Client: An arginine on a target strand sits among side chains from CDR2, CDR3 and the framework of my nanobody, with CDR1 alongside. The target is a DUF5753 domain-containing protein from Actinomycetes, possibly just one domain of it.

Target sequence: MQTGTDVPPQREIIGCTDALGRRRAFEVYLNEKGRVCFRTPPGESAQLDTFQLDELISHLTELRRYMQ

Starting nanobody: EVQLLESGGGLVQPGGSLRLSCAASGRSLRDAFIAWFRQAPGKERELVSEIYRLGNTNYADSVKGRFTISRDNSKNTLYLQMNSLKPEDTAVYYCNAVTVEDGRNADYWGQGTLVTVSS

A model of the two together, with the target as the first chain:
Amino acid sequence: MQTGTDVPPQREIIGCTDALGRRRAFEVYLNEKGRVCFRTPPGESAQLDTFQLDELISHLTELRRYMQ
Amino acid sequence: EVQLLESGGGLVQPGGSLRLSCAASGRSLRDAFIAWFRQAPGKERELVSEIYRLGNTNYADSVKGRFTISRDNSKNTLYLQMNSLKPEDTAVYYCNAVTVEDGRNADYWGQGTLVTVSS
């Protein structure tokens, strides 16, 4: 259990493309119960190139540091 | 809601340089997937460059090595530095932001700024 008043990172969006090649984004954040949440637009795929994948990995790594 | 206002376009000779700015209001560009697009007369709009939250960038092949995208979050402004300009760079340049609002993607576009490269 963490001590004090640690504040998790701000809610971030991750850029992606859908199956039609349109520029999209989805949210990645840590909720109040300490779970990592992905909030994508309904019914859309999220396809990431290597840079977008690196962004996701970096953000997930940061969030992991705040999970209990 | 996001409002985007481009500036910095103009007439420039081949080999010249211009710096475009896109001032955003209503929402922080930190919370958006932001990019520059352009549309030449008679052509479809194309992605020029995009910048990710951690600073990684992507460029159309036709502008690599000549254009540089950057962002100043404190001024909520996106930039495009354009060097070694060529006549084929002539276009209206648009700033674009993709956001997520209440679980839905929203696209925002500026009015555009005209860049003319002519001898």

Consultant: That is the target's Arg23, numbering each chain sequentially rather than by an antibody scheme. The site also takes in neighboring strands, loops and a helix bearing Phe51 and Glu55. All structures here are modeled, so every effect on binding is a prediction, not a measurement. Each candidate is compared with the baseline, the best design so far.

Client: In CDR2, my Arg53 forms a salt bridge with target Glu12 and a backbone hydrogen bond to Glu55. Is binding lost with R53S?

Consultant: No, it's predicted to be preserved, and the baseline stays. Serine keeps the backbone bond and adds another hydrogen bond to Glu55, which may offset the missing salt bridge.

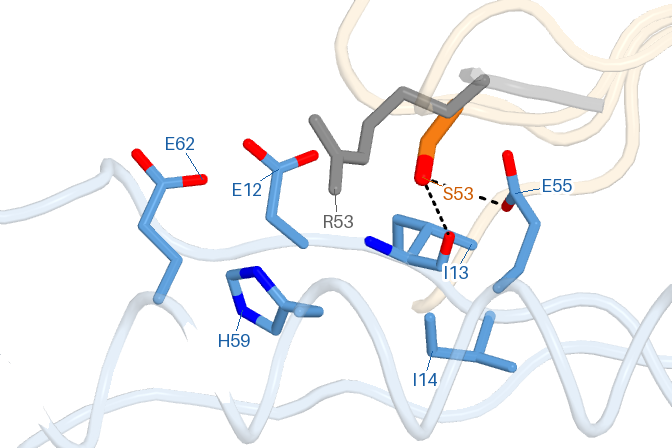
R53S near target Glu12 and Glu55, with the old side chain gray, the new one orange and target residues blue. Only one of the repeated predictions is pictured each time, with dashes for its possible hydrogen bonds; the text follows the consensus of the predictions, so the two can differ.

Client: My Asn56, also in CDR2, rests against target Phe51. Is the N56H variant a stronger binder?

Consultant: Yes, stronger in the predictions, so His56 joins the baseline. It still meets Phe51, and its ring probably suits that aromatic surface better. The binder's Glu50 also ceases to lie close to the like charge of target Asp49.

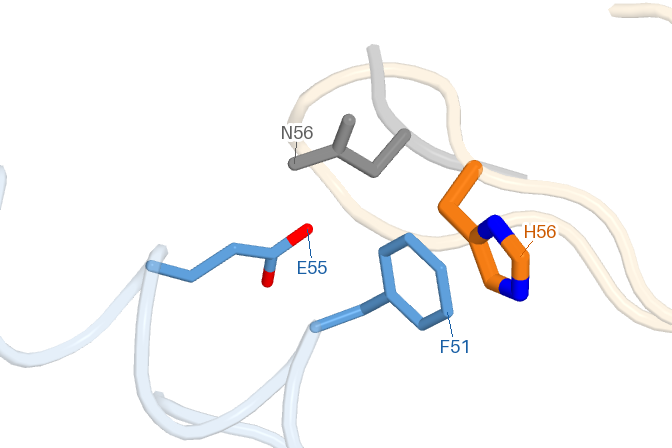
N56H beside target Phe51 and Glu55.

Client: My CDR1 Ile34 makes a backbone hydrogen bond to target Arg23. In CDR3, Val100 touches target Ile13 and Ala25 through Glu27, while Asn105 touches Arg24 and bonds to the Ala25 backbone. What is the expected outcome of I34P/V100I/N105P?

Consultant: Likely improved, and all three carry forward. Ile100 extends to target Thr40 and Pro41, and Pro105 lies against Arg24 and Pro41, while Pro34 only grazes Arg23. Broader nonpolar contact may outweigh the lost hydrogen bonds, but no single replacement can take the credit.

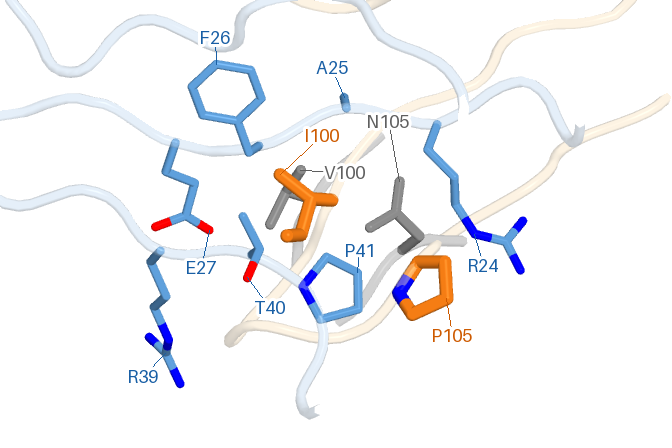
V100I and N105P near target Arg24, Ala25, Thr40 and Pro41.

Client: My CDR3 Asp102 has a backbone hydrogen bond to target Arg39. If I introduce D102P, what happens?

Consultant: Predicted binding decreases sharply. Pro102 makes no lasting target contact, and the binder's Ile100 leaves target Ile13. Proline restricts the backbone and lacks an amide hydrogen, so it may reshape this loop.

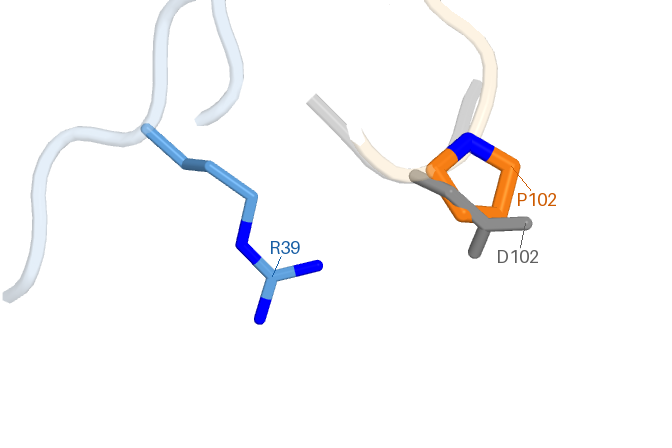
D102P with target Arg39.

Client: My Ala35, in CDR1, only brushes target Arg23. Is binding lost with A35L?

Consultant: Yes, modeled binding declines steeply. Leucine presses against Arg23, but the hydrogen bonds to it from the binder's Phe33 backbone and Asn96 disappear. The added bulk probably displaces the arginine.

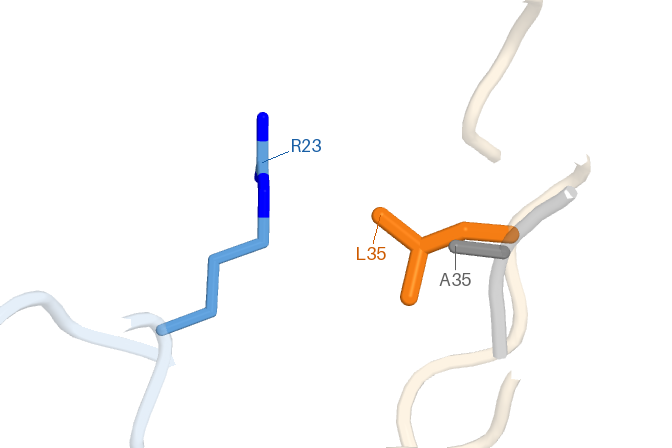
A35L beside target Arg23.

Client: My CDR2 Glu50 forms a salt bridge with target Arg23. Is the E50L variant stronger than the baseline?

Consultant: No, it's predicted to be weaker. Leucine hardly reaches Arg23 and cannot balance its positive charge, the likely reason for the loss.

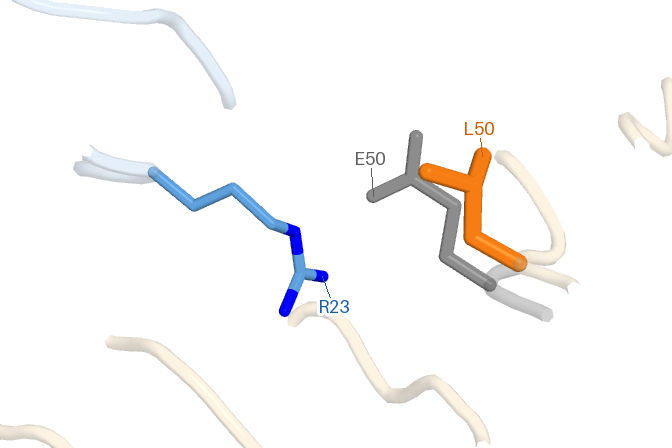
E50L beside target Arg23.

Client: My CDR1 Phe33 covers target Ile13 through Gly15 and Ala25, its backbone bonding to Arg23. My CDR2 Leu54 touches and backbone-bonds to target Glu55, and Ile100 spans the target's strands and Pro41 loop. What should I expect from F33T/L54F/I100F?

Consultant: Likely impaired binding. Thr33 keeps only the backbone bond. Phe54 adds target Ser58, while Phe100 trades Ile13 and Ala25 for Arg39, and the binder's Asp102 loses its bond to that arginine. Reduced strand coverage may be responsible, though the replacements' effects cannot be separated.

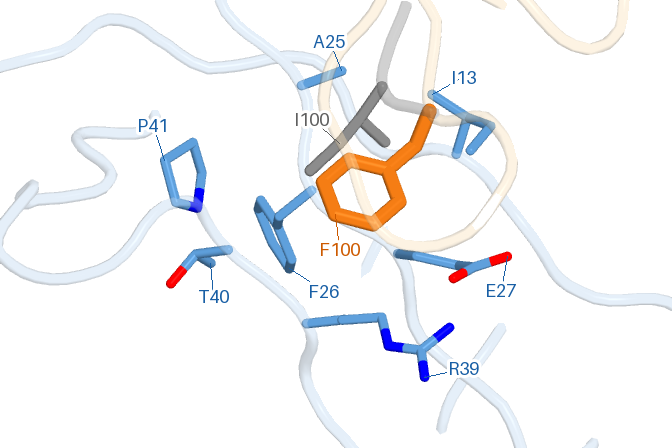
I100F among target Ile13, Ala25, Glu27, Arg39 and Pro41.

Client: My CDR2 Tyr52 hydrogen-bonds to target Asp49 and lies against it, Phe51 and Gln52. Suppose I introduce Y52P. What happens?

Consultant: Expected binding decreases greatly, and no reliable bound arrangement emerges. Proline removes both ring and hydroxyl and may distort CDR2, but there are no contacts to confirm that.

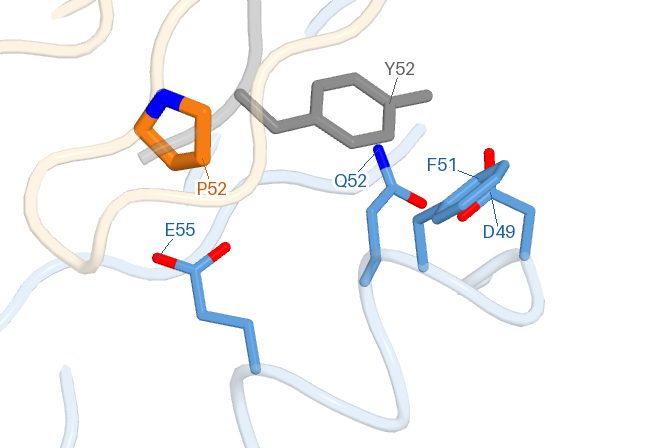
Y52P with target Asp49, Phe51, Gln52 and Glu55.

Client: My His56 sits against target Phe51. Is binding lost with the reversion H56N?

Consultant: Yes, it declines heavily in the predictions. Asparagine still touches Phe51, but the binder's Tyr52 no longer nestles against target Asp49. Histidine may help seat that tyrosine, although the contacts hardly explain so large a drop.

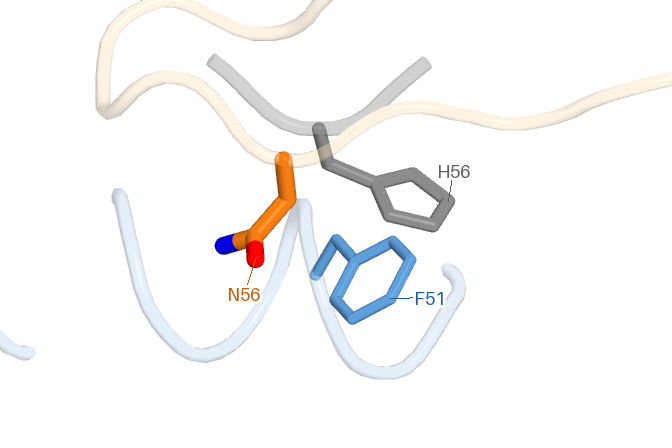
H56N beside target Phe51.

Client: Back to my Tyr52, against target Asp49, Phe51 and Gln52. Is the Y52V variant stronger?

Consultant: No, far weaker as modeled. Valine merely skims Gln52, and the binder's Arg53 and Leu54 both lose their backbone bonds to target Glu55. Taken with the proline result, this suggests that tyrosine's reach holds CDR2 against the helix.

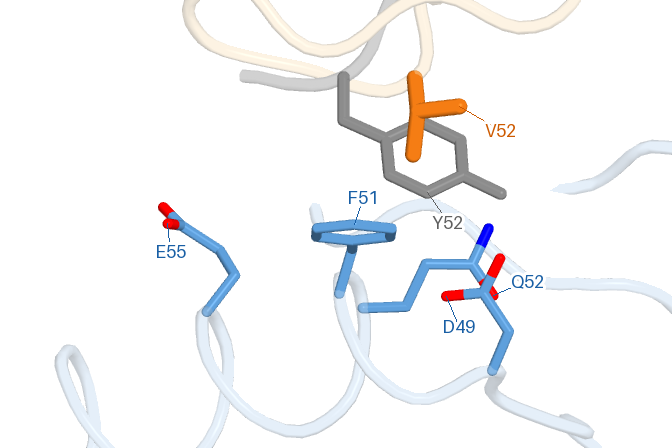
Y52V with target Asp49, Phe51, Gln52 and Glu55.

Client: My Pro34 grazes target Arg23, Tyr52 bonds to target Asp49, and the Asp102 backbone bonds to target Arg39. What is the outlook for P34R/Y52P/D102E?

Consultant: Likely severely impaired, with no dependable placement on the target. Y52P alone does comparable damage, so this says little about the other two replacements.

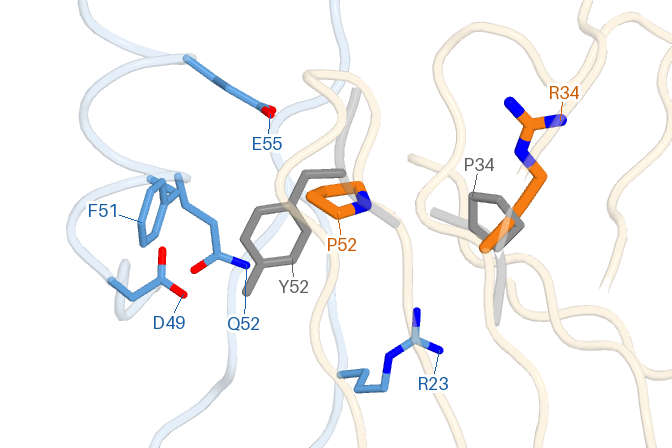
Y52P and P34R laid onto the baseline's pose, near target Arg23, Asp49 and Phe51.

Client: My CDR1 Asp31 makes only glancing contact with target Ile13. What happens if I introduce D31W?

Consultant: Predicted binding decreases markedly. Tryptophan just skirts target Arg11 through Ile13. Meanwhile the binder's Ile100 loses target Thr40, and Asp102 its bond to Arg39, so the bulky ring may unsettle CDR3 while adding little itself.

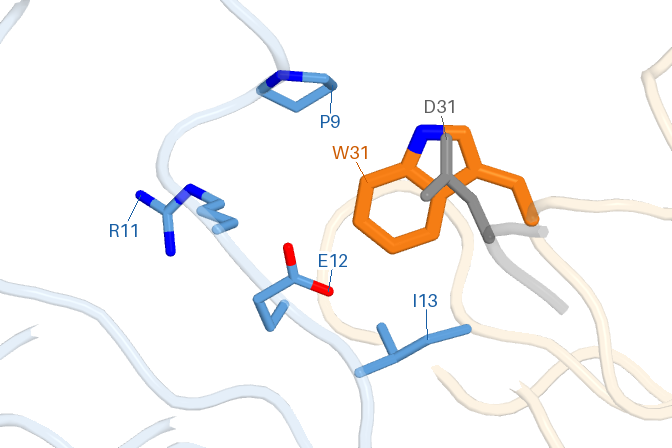
D31W near target Arg11, Glu12 and Ile13.

Client: In CDR3, my Val98 lies against target Arg23 and Arg24, Asp102 backbone-bonds to Arg39, and Gly103 lightly touches Glu27 and Arg39 through Pro42. Is binding lost with V98D/D102R/G103Y?

Consultant: Yes, the computed decline is large, and the binder finds no convincing position. A charge in a nonpolar spot, an arginine facing an arginine, or bulk replacing glycine could each contribute.

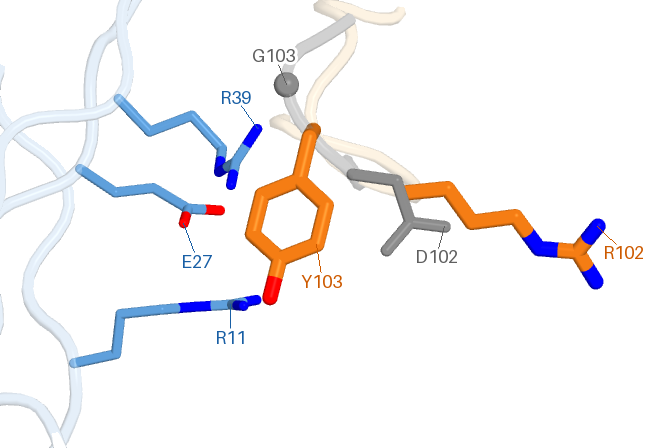
G103Y and D102R near target Arg11, Glu27 and Arg39.

Client: My Glu50 still pairs with target Arg23. Is the E50R variant a stronger binder?

Consultant: No, it's expected to be much weaker, with no trustworthy complex. Repulsion from Arg23 is the plausible cause, since removing the negative charge hurts and reversing it hurts more.

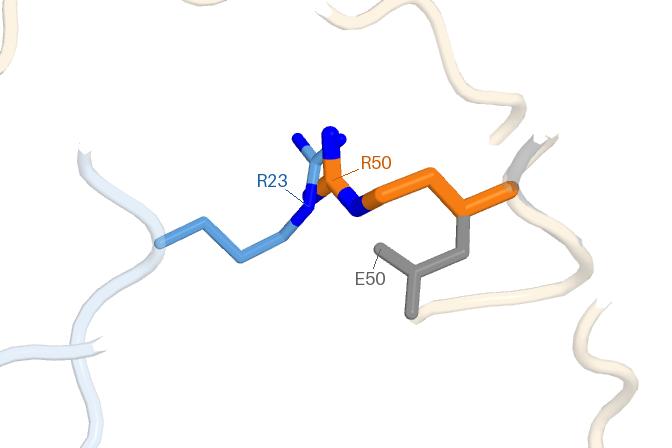
E50R laid onto the baseline's pose, beside target Arg23.

Client: My Pro34 has just that faint contact with target Arg23. What is the expected outcome of P34Q alone?

Consultant: Likely greatly impaired, and the binder's placement becomes uncertain. So faint a contact doesn't explain this; proline may instead be holding CDR1 in shape.

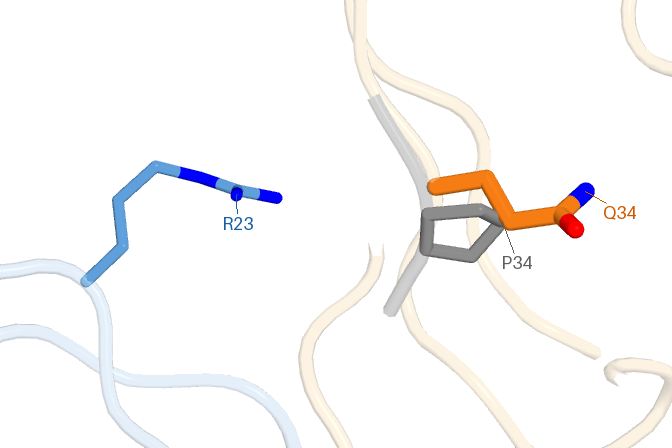
P34Q near target Arg23.

Client: My Phe33 covers the target strands around Gly15, Tyr52 bonds to target Asp49, and CDR3 Asn96 hydrogen-bonds to target Arg23. If I introduce F33H/Y52F/N96V, what happens?

Consultant: Modeled binding decreases drastically, leaving no credible binding geometry. Two hydrogen-bonding groups vanish and a nonpolar ring turns polar, but the blame cannot be divided.

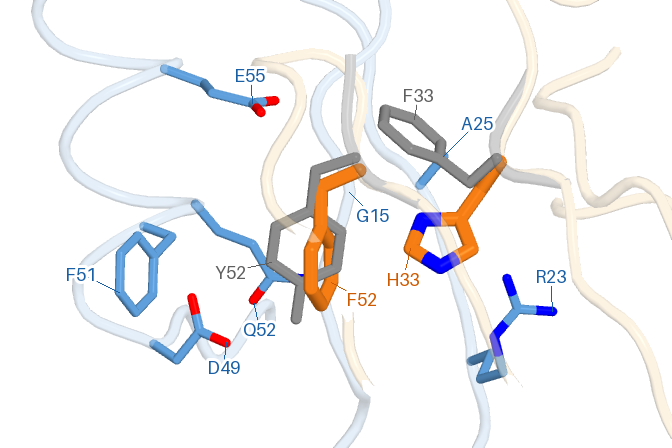
F33H and Y52F laid onto the baseline's pose, near target Gly15, Arg23, Asp49 and Phe51.

Client: Take just my Asn96, with its hydrogen bond to target Arg23. Is binding lost with N96V?

Consultant: Yes, predicted binding declines, though less than with the triple replacement. Valine cannot make that bond and scarcely meets Arg23. The binder's Pro34 gains a backbone bond to the arginine, and Phe33 shifts onto it from target Ile13, Ile14 and Ala25, apparently without compensating.

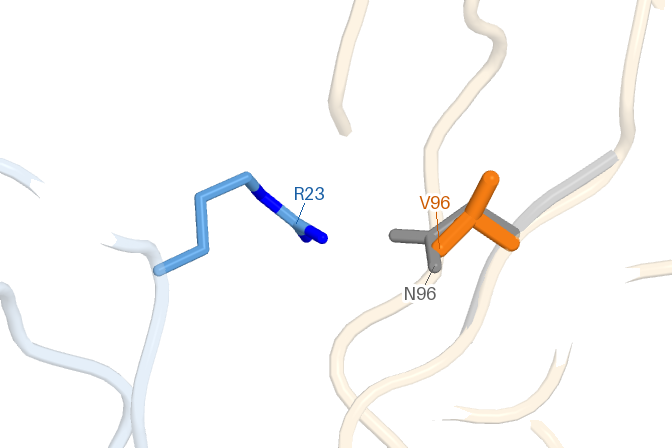
N96V beside target Arg23.

Client: My Phe33 contacts target Ile13, Ile14, Gly15 and Ala25, and backbone-bonds to Arg23. Is the F33W variant stronger?

Consultant: Yes, stronger by prediction, and Trp33 enters the baseline. It keeps the backbone bond and lies over target Gly15, Cys16 and Arg23, giving up the other contacts. Glycine has no side chain, which probably leaves room for the broad indole to lie flat beside the arginine.

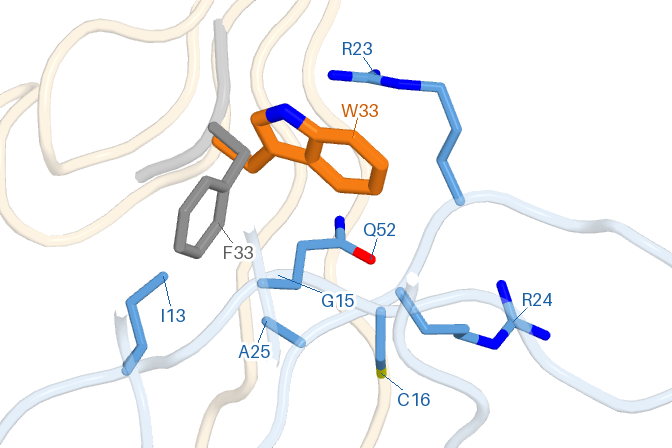
F33W near target Gly15, Cys16 and Arg23.

Client: My Trp33 covers that patch, Val98 touches target Arg23 and Arg24, and Pro105 touches Arg24 and Pro41. What should I expect from W33A/V98I/P105N?

Consultant: Likely badly impaired, with no well-defined complex. Losing the indole is a reasonable suspect, but both CDR3 replacements could contribute.

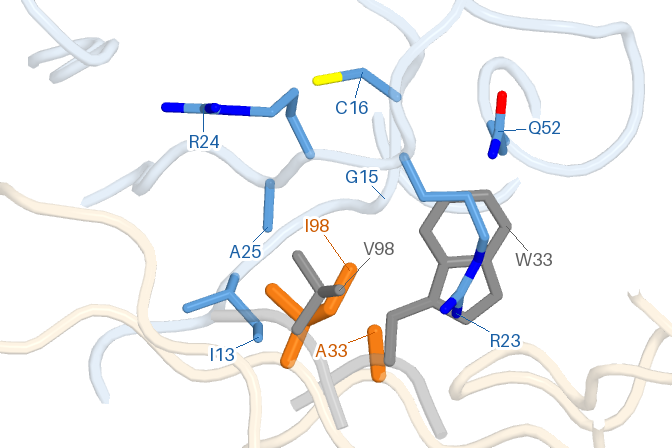
W33A and V98I near target Gly15, Cys16, Arg23 and Arg24.

Client: Which design comes out best overall?

Consultant: The one carrying F33W/I34P/N56H/V100I/N105P. It is predicted to bind far better than the start, with moderate confidence in the modeled interface.

Final nanobody: EVQLLESGGGLVQPGGSLRLSCAASGRSLRDAWPAWFRQAPGKERELVSEIYRLGHTNYADSVKGRFTISRDNSKNTLYLQMNSLKPEDTAVYYCNAVTIEDGRPADYWGQGTLVTVSS

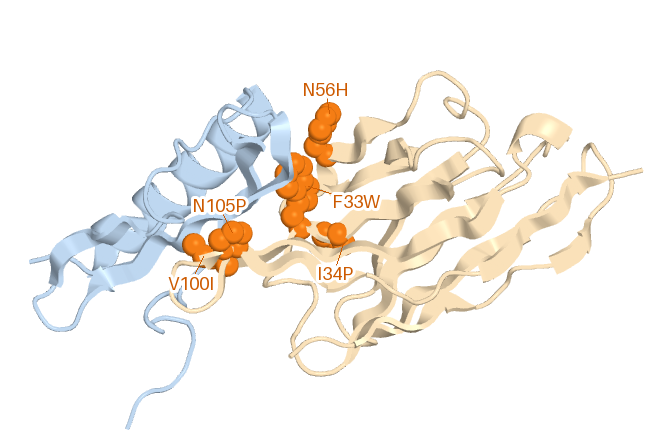
The whole final complex, with the target pale blue, the binder pale orange and side chains that differ from the start as orange spheres.

Client: So what does this target want from a binder?

Consultant: The predictions favor surrounding target Arg23 with an acidic Glu50, a hydrogen-bonding Asn96 and a broad aromatic Trp33, while keeping binder position 35 small and proline at 34. At the target helix, they favor Tyr52 reaching Asp49 and Phe51, His56 against Phe51, and backbone bonds from binder positions 53 and 54 to Glu55. The salt bridge from Arg53 appears dispensable.

In CDR3, they favor nonpolar Val98, Ile100 and Pro105 across the target's strands and Pro41 loop, though none of these is examined alone, along with the backbone bond from Asp102 to target Arg39. On the binder, they argue against a nonpolar or positive residue at 50, valine at 96, bulk at 31 or 35, a small side chain at 52, and proline at 102.